Tuning a minibinder against a bacterial transcriptional regulator

The target is a bacterial transcriptional regulator, or possibly one domain of it. The binding site runs along helices in the latter part of its chain and into the tail, mixing leucines and valines with charged side chains.

Target sequence: MRDETKAAAIKRLARIEGQVRGVAKMVDGDRYCIDVVRQVQAIKAALTSLEKVVLDDHLGTCVEHALGSDDLDERREKVEELVAVLGGRKK

The starting minibinder, 93 residues long: GPSPEDAYLMAQGLPTMKQAITFKLFKLVLNKARRAFKKYKKTKSPKAKAEAKNYLRLAIEAAALSVYSGDTVHAGEVADGLKELREQLAEVN

Here is the predicted structure of the unmutated complex.
């Protein structure tokens, strides 16, 4: 993982951690349930954004490196691994 | 179900996160396949043939994944690329 991607991911995780703690305070304080749900939805969106940041880095580093190598099995392995992650368990 | 972000993107006619990454993978492998095929056409060496076959097969797999993902934004470009790749692979074989 590139240093700038790591720094961005850690910063995003710190923000997400704060968001989770904020929701816990809302629940403890008996805030309106729909407001709690909306905050959970915001956290889910932040996690999806983080997932994209990590996958973009993996594509531009590990996958690109494997595709440029002379090791044909490594090329296939890295492509198939990403295919599995993006396609889920269905074929 | 899709994440809230993906649901928003879909409502805007944009690719989901997974569709966008899948398309990037396709473009990356397609570029490698095109370069390998051009080198094969130039040299006809056994090494260039093996490289072209390998990248073409990987690019076809990545294209198929993009089609399967339901990415309507890039569907035309992926379909055109898939046709090109299949024709090139048949020529290499």
């Amino acid at each position: 993982m590139r240093d700038e991607t790591k720094a961005a991911a850690i910063k995003r995780l710190a923000r997400i951690e704060g968001q989770v703690r904020g929701v816990a305070k809302m629940v403890d304080g008996d805030r309106y349930c729909i407001d709690v749900v909306r905050q959970v939805q915001a956290i889910k969106a932040a996690l999806t954004s983080l997932e994209k940041v990590v996958l973009d880095d993996h594509l531009g580093t590990c996958v690109e490196h494997a595709l440029g190598s002379d090791d044909l099995d490594e090329r296939r392995e890295k492509v198939e691994e990403l295919v599995a992650v993006l396609g889920g368990r269905k074929k | 179900g899709p994440s809230p972000e993906d649901a928003y993107l879909m409502a805007q006619g944009l690719p989901t996160m997974k569709q966008a990454i899948t398309f990037k993978l396709f473009k990356l492998v397609l570029n490698k396949a095109r370069r390998a095929f051009k080198k094969y056409k130039k040299t006809k060496s056994p090494k260039a043939k093996a490289e072209a076959k390998n990248y073409l097969r990987l690019a076809i797999e990545a294209a198929a994944l993009s089609v399967y993902s339901g990415d309507t934004v890039h569907a035309g470009e992926v379909a055109d690329g898939l046709k090109e790749l299949r024709e090139q692979l048949a020529e290499v074989n």

All structures and binding effects here are computed, not measured. Each step makes one or more replacements in the best design so far, called the reference, and is compared with it. Residues belong to the binder unless marked as the target's.

Does E5D/N54S weaken or strengthen the binder's grip? It weakens the predicted grip, so the starting design remains the reference. Glu5 lies against target Ala45 and Thr48, while Asn54 touches target Leu72 and hydrogen-bonds to target Arg75. Both replacements shorten a side chain and may leave those partners out of reach, but the variant cannot be placed reliably on the target.

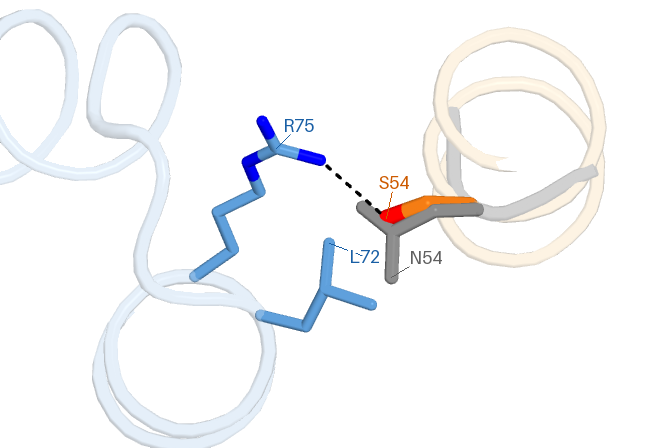
N54S beside target Leu72 and Arg75, with the old side chain gray, the new one orange and target residues blue. Dashes in these pictures mark polar contacts in a single prediction; some don't hold up in repeat predictions, and the text doesn't count them.

How does A64E alter recognition of the target? Predicted recognition improves, and this variant becomes the reference. Neither alanine nor glutamate makes a lasting target contact here. Elsewhere, Met17 gains packing against target Thr48 as Ser3 loses it, and Glu51 no longer sits near the like-charged target Asp70. Any benefit appears to be indirect.

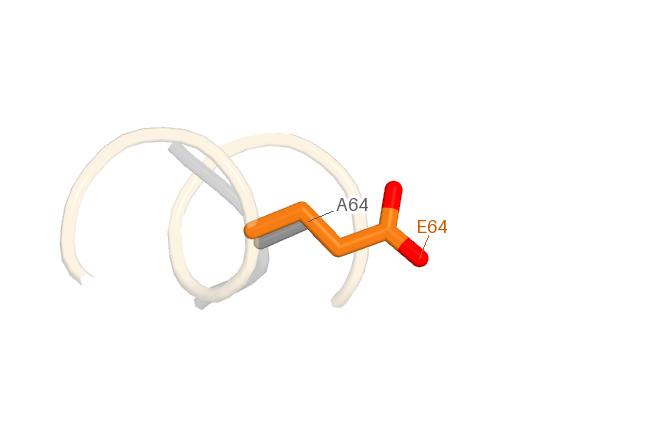
A64E, with no target residue near enough to draw.

True or false: P4I would favor binding. False; predicted binding is about the same, and the reference stands. Proline and isoleucine both rest against target Gln41 from the first helix. Ser3 loses its hydrogen bond to target Thr48, apparently at little cost.

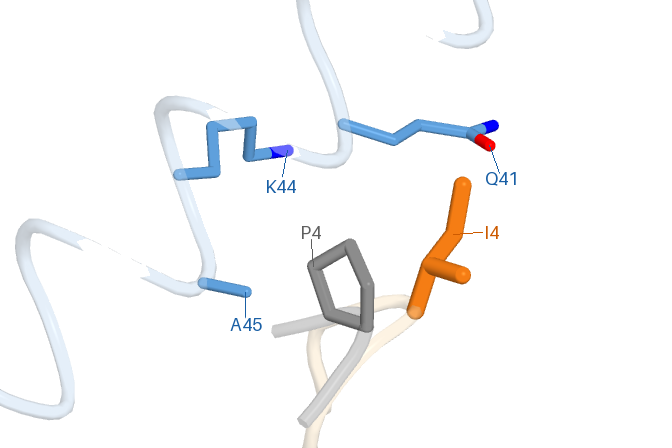
P4I with target Gln41, Lys44 and Ala45.

Does the K18F/L28V variant bind less well than the reference? Yes, far less well by prediction, and it is dropped. In the second helix, Lys18 leans on target Leu86, and Leu28 on target Leu59 and Glu64. The variant has no dependable modelled position. A bulky ring at 18 or a shorter, branched side chain at 28 could spoil the fit, but their effects cannot be separated.

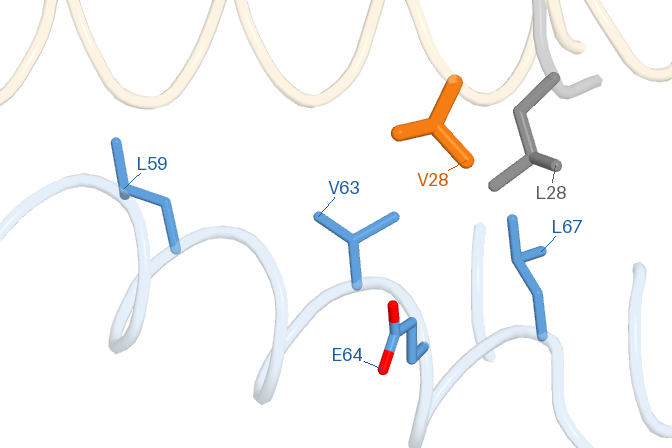
L28V with target Leu59, Val63, Glu64 and Leu67.

In what direction, if any, does N54Q/S69L move binding? Sharply upward in the prediction, and both replacements enter the reference. In the third helix, Gln54 keeps asparagine's contacts, adding a hydrogen bond to the backbone of target Leu72 and packing against target Arg75. Leu69 grazes target Leu86, where serine has no stable contact. Longer polar reach or extra nonpolar surface could help; this step alone cannot say which.

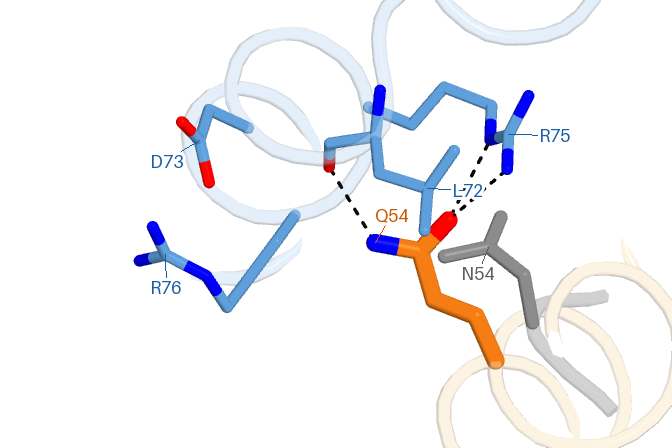
N54Q with target Leu72, Asp73, Arg75 and Arg76.

Does K18E/E51V loosen or tighten the grip? It loosens the modelled grip, so neither replacement is kept. Glu18 still meets target Leu86 and adds a salt bridge to target Arg89. Val51, however, only brushes target Leu72 and Arg75, giving up Glu51's salt bridge to that arginine. The new charge pair on the tail may be a poor substitute for the old one.

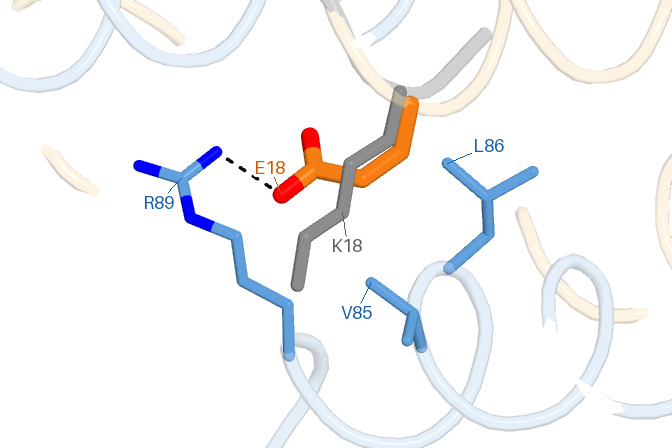
K18E with target Val85, Leu86 and Arg89.

What does E61H/L69F do to recognition? Computed recognition worsens, and the reference holds. His61 stays against target Val83 and removes a negative charge near target Glu80, while Phe69 sits more fully on target Leu86 than leucine does. Both look helpful, so the contacts do not explain the loss.

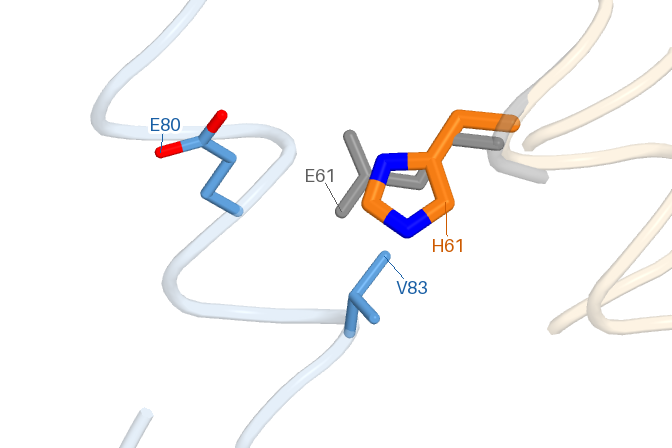
E61H with target Glu80 and Val83.

True or false: Q54N would favor binding. False; predicted binding is essentially unaffected, and Gln54 stays. Asparagine gives up the backbone hydrogen bond to target Leu72 and the packing on target Arg75, but still touches the former and hydrogen-bonds to the latter. This reversal points to S69L as the main source of the earlier large gain, although Leu69's faint contact hardly explains it.

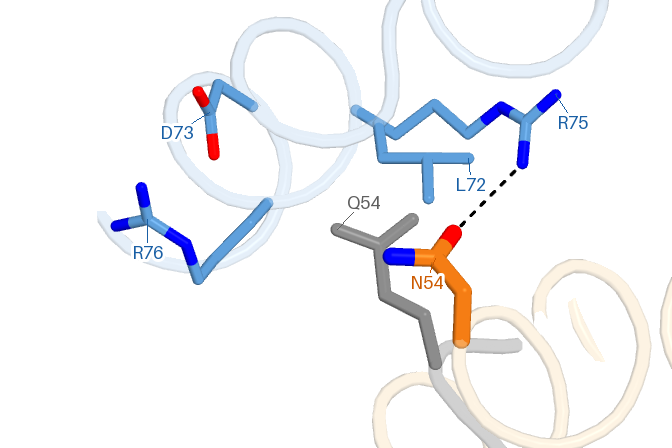
Q54N with target Leu72, Asp73, Arg75 and Arg76.

Does the Y55E variant bind less well? Yes, it is predicted to, and Tyr55 is retained. The tyrosine lies against target Leu67 and Arg75, hydrogen-bonding to the leucine's backbone and to the arginine. Glutamate offers only a salt bridge to that arginine, which also loses its contacts with Gln54. Charge pairing seems unable to replace a ring that both packs and donates a hydrogen bond.

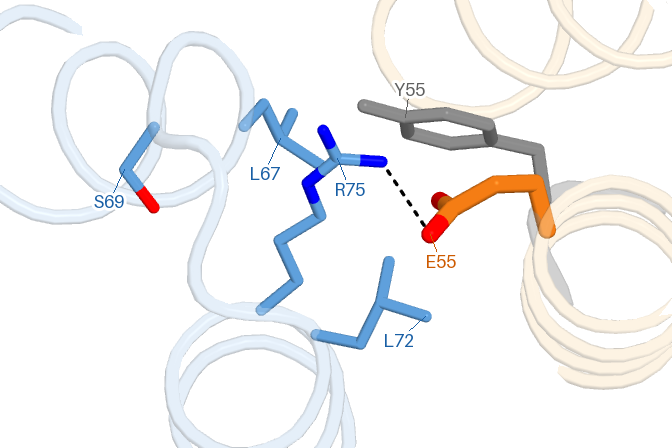
Y55E with target Leu67, Ser69, Leu72 and Arg75.

Which way, if any, does Q54N/E61I move binding? Predicted binding stays put, as does the reference. Asn54 again preserves the hydrogen bond to target Arg75. Ile61 touches target Val83 as glutamate does, without placing a like charge beside target Glu80. That repulsion therefore seems to cost little.

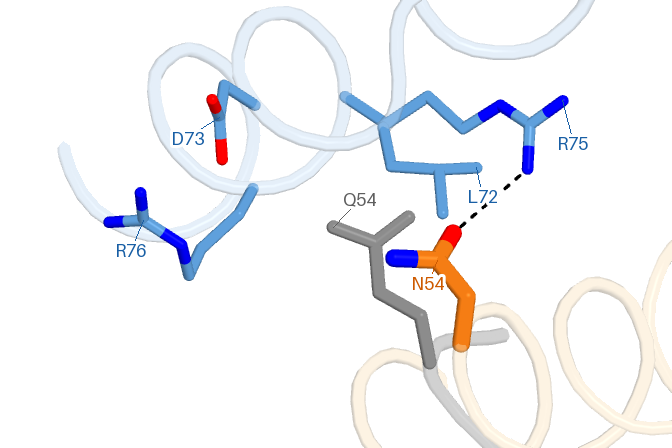
Q54N near target Leu72, Asp73, Arg75 and Arg76.

Does P4I/L25A weaken or strengthen the grip? It greatly weakens the computed grip and is discarded. Pro4 touches target Gln41, while Leu25 nestles among target Leu59, Val79 and Leu82; the variant yields no trustworthy bound arrangement. Since P4I alone makes little difference on an earlier reference, L25A is the likely cause, with alanine too small to cover that hydrophobic patch.

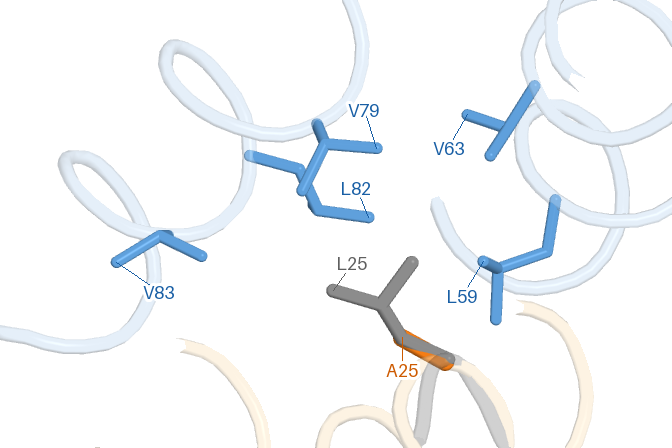
L25A, laid onto the reference's pose, with target Leu59, Val63, Val79, Leu82 and Val83.

How does I21V/T22S alter recognition? Predicted recognition is essentially unchanged, and the reference remains. Val21 keeps isoleucine's contacts with target Leu55, Leu59 and Leu86, losing the one with target Asp56. Ser22, like threonine, only skims target Leu86. The trimming is probably tolerated because the hydrophobic contacts survive.

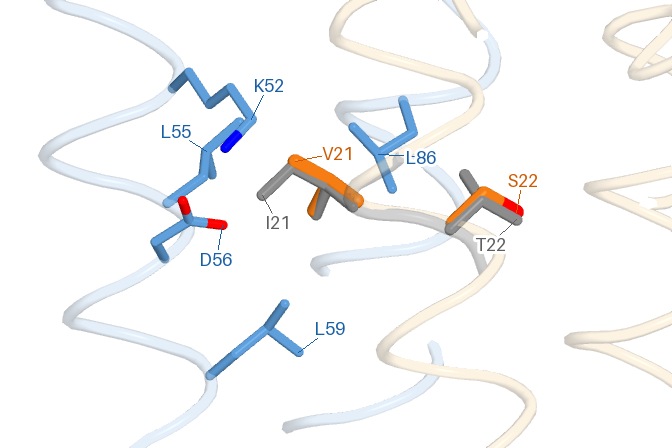
I21V/T22S with target Lys52, Leu55, Asp56, Leu59 and Leu86.

True or false: K32Y/L65A would favor binding. True, according to the prediction, and this variant becomes the reference. Tyr32 keeps lysine's contact with target Leu67 and extends to target Gly68. Ala65 stays on target Val83 but trades target Leu86 for Gly88. A flat ring may suit the exposed backbone at one glycine, and a small side chain may let the tail approach at the other, though neither replacement is tested alone.

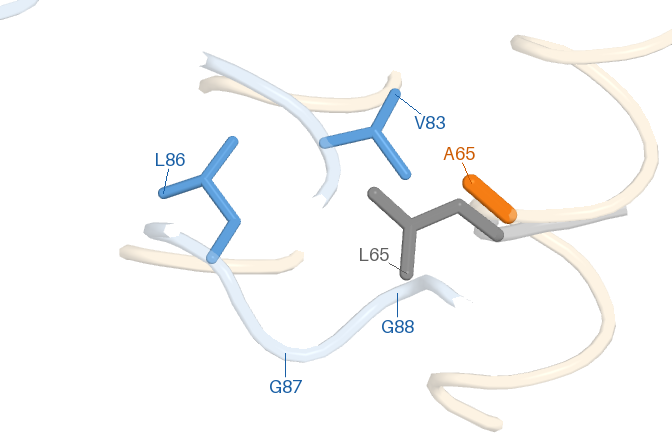
L65A with target Val83, Leu86, Gly87 and Gly88.

Does the K18M/A65T variant bind less well than the reference? Yes, its expected binding is far poorer, and it is set aside. Met18 adds target Glu51 and Leu55 to lysine's contact with target Leu86, while Thr65 keeps target Val83 but loses target Gly88. Ile21 also parts from target Leu59, and Leu25 from target Val79, suggesting that the pair disturbs the central hydrophobic fit.

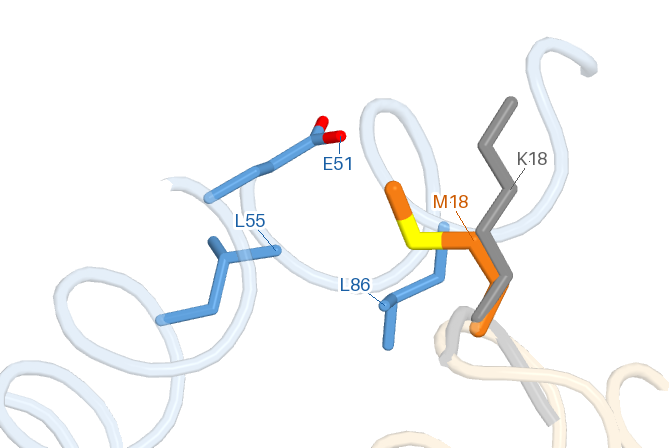
K18M with target Glu51, Leu55 and Leu86.

In what direction, if any, does E61Y move binding? In neither: predicted binding holds level, so Glu61 stays. Glutamate rests against the like-charged target Glu80, whereas tyrosine spreads across target Val79, Glu80 and Val83. As with isoleucine, removing the charge brings no clear benefit, even with broader contact.

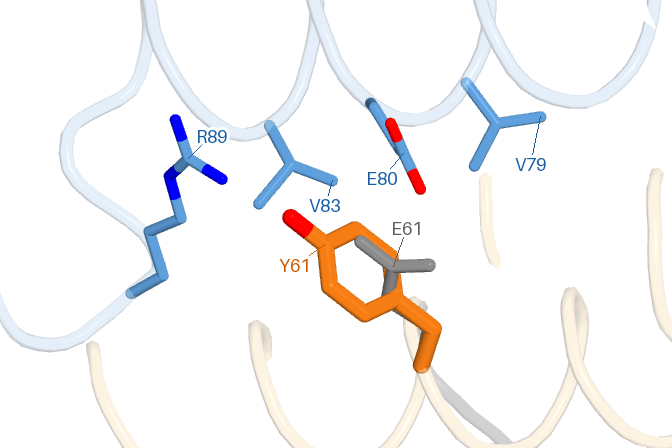
E61Y with target Val79, Glu80, Val83 and Arg89.

Does M17V/Y32L loosen or tighten the grip? It loosens the predicted grip severely and is not kept. Val17 still reaches target Thr48 and Lys52 but loses methionine's contact with target Glu51. Leu32 leaves target Leu67 and Gly68 and makes only glancing contact with target Arg75 and Val79. Thinner packing at either end of the second helix's binding face, or both, could be responsible.

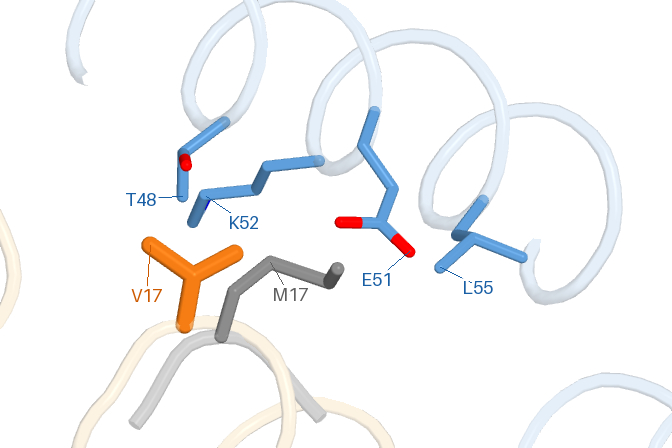
M17V with target Thr48, Glu51, Lys52 and Leu55.

The best design in the series carries K32Y/N54Q/A64E/L65A/S69L. It ranks far above the start in predicted binding, and its interface is modelled with confidence.

Its sequence: GPSPEDAYLMAQGLPTMKQAITFKLFKLVLNYARRAFKKYKKTKSPKAKAEAKQYLRLAIEAAEASVYLGDTVHAGEVADGLKELREQLAEVN

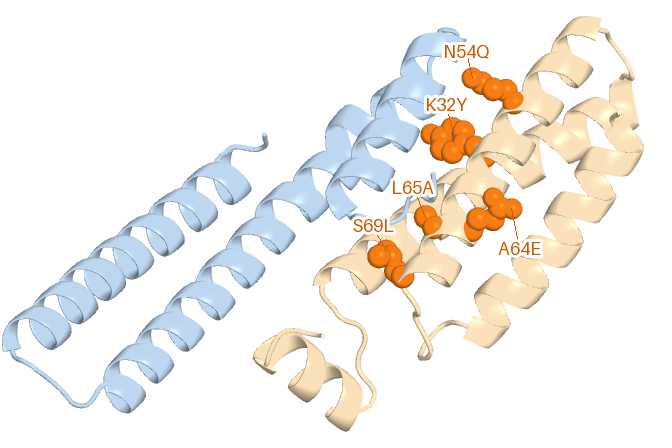
The whole final complex, with the target pale blue, the binder pale orange and side chains that differ from the start as orange spheres.

What does this target want from a binder? The predictions favor a hydrophobic face on the second helix, with Ile21, Leu25, Leu28 and Val29 covering target Leu55, Leu59, Leu67, Val79, Leu82 and Leu86. Position 25 appears to need leucine's bulk, while 21 accepts valine. Alongside, Lys24 forms a salt bridge with target Asp56, though no step tests it.

Around target Arg75, the favored arrangement is an acid at 51, an amide of either length at 54 and tyrosine at 55. Near the target's tail, the predictions prefer leucine to serine at 69. They also favor Tyr32 together with a small Ala65, and glutamate at 64 despite its lack of steady contact. Position 61 is permissive, taking glutamate, isoleucine or tyrosine.

The predictions argue against exchanging Tyr55 for an acid or cutting Leu25 down to alanine. More tentatively, because these replacements come only in pairs, they discourage shortening Met17 or Leu28, replacing Lys18, removing the ring at 32 or the charge at 51, and enlarging Ala65 to threonine or Leu69 to phenylalanine. Above all, they favor keeping the hydrophobic face and the network around target Arg75 intact.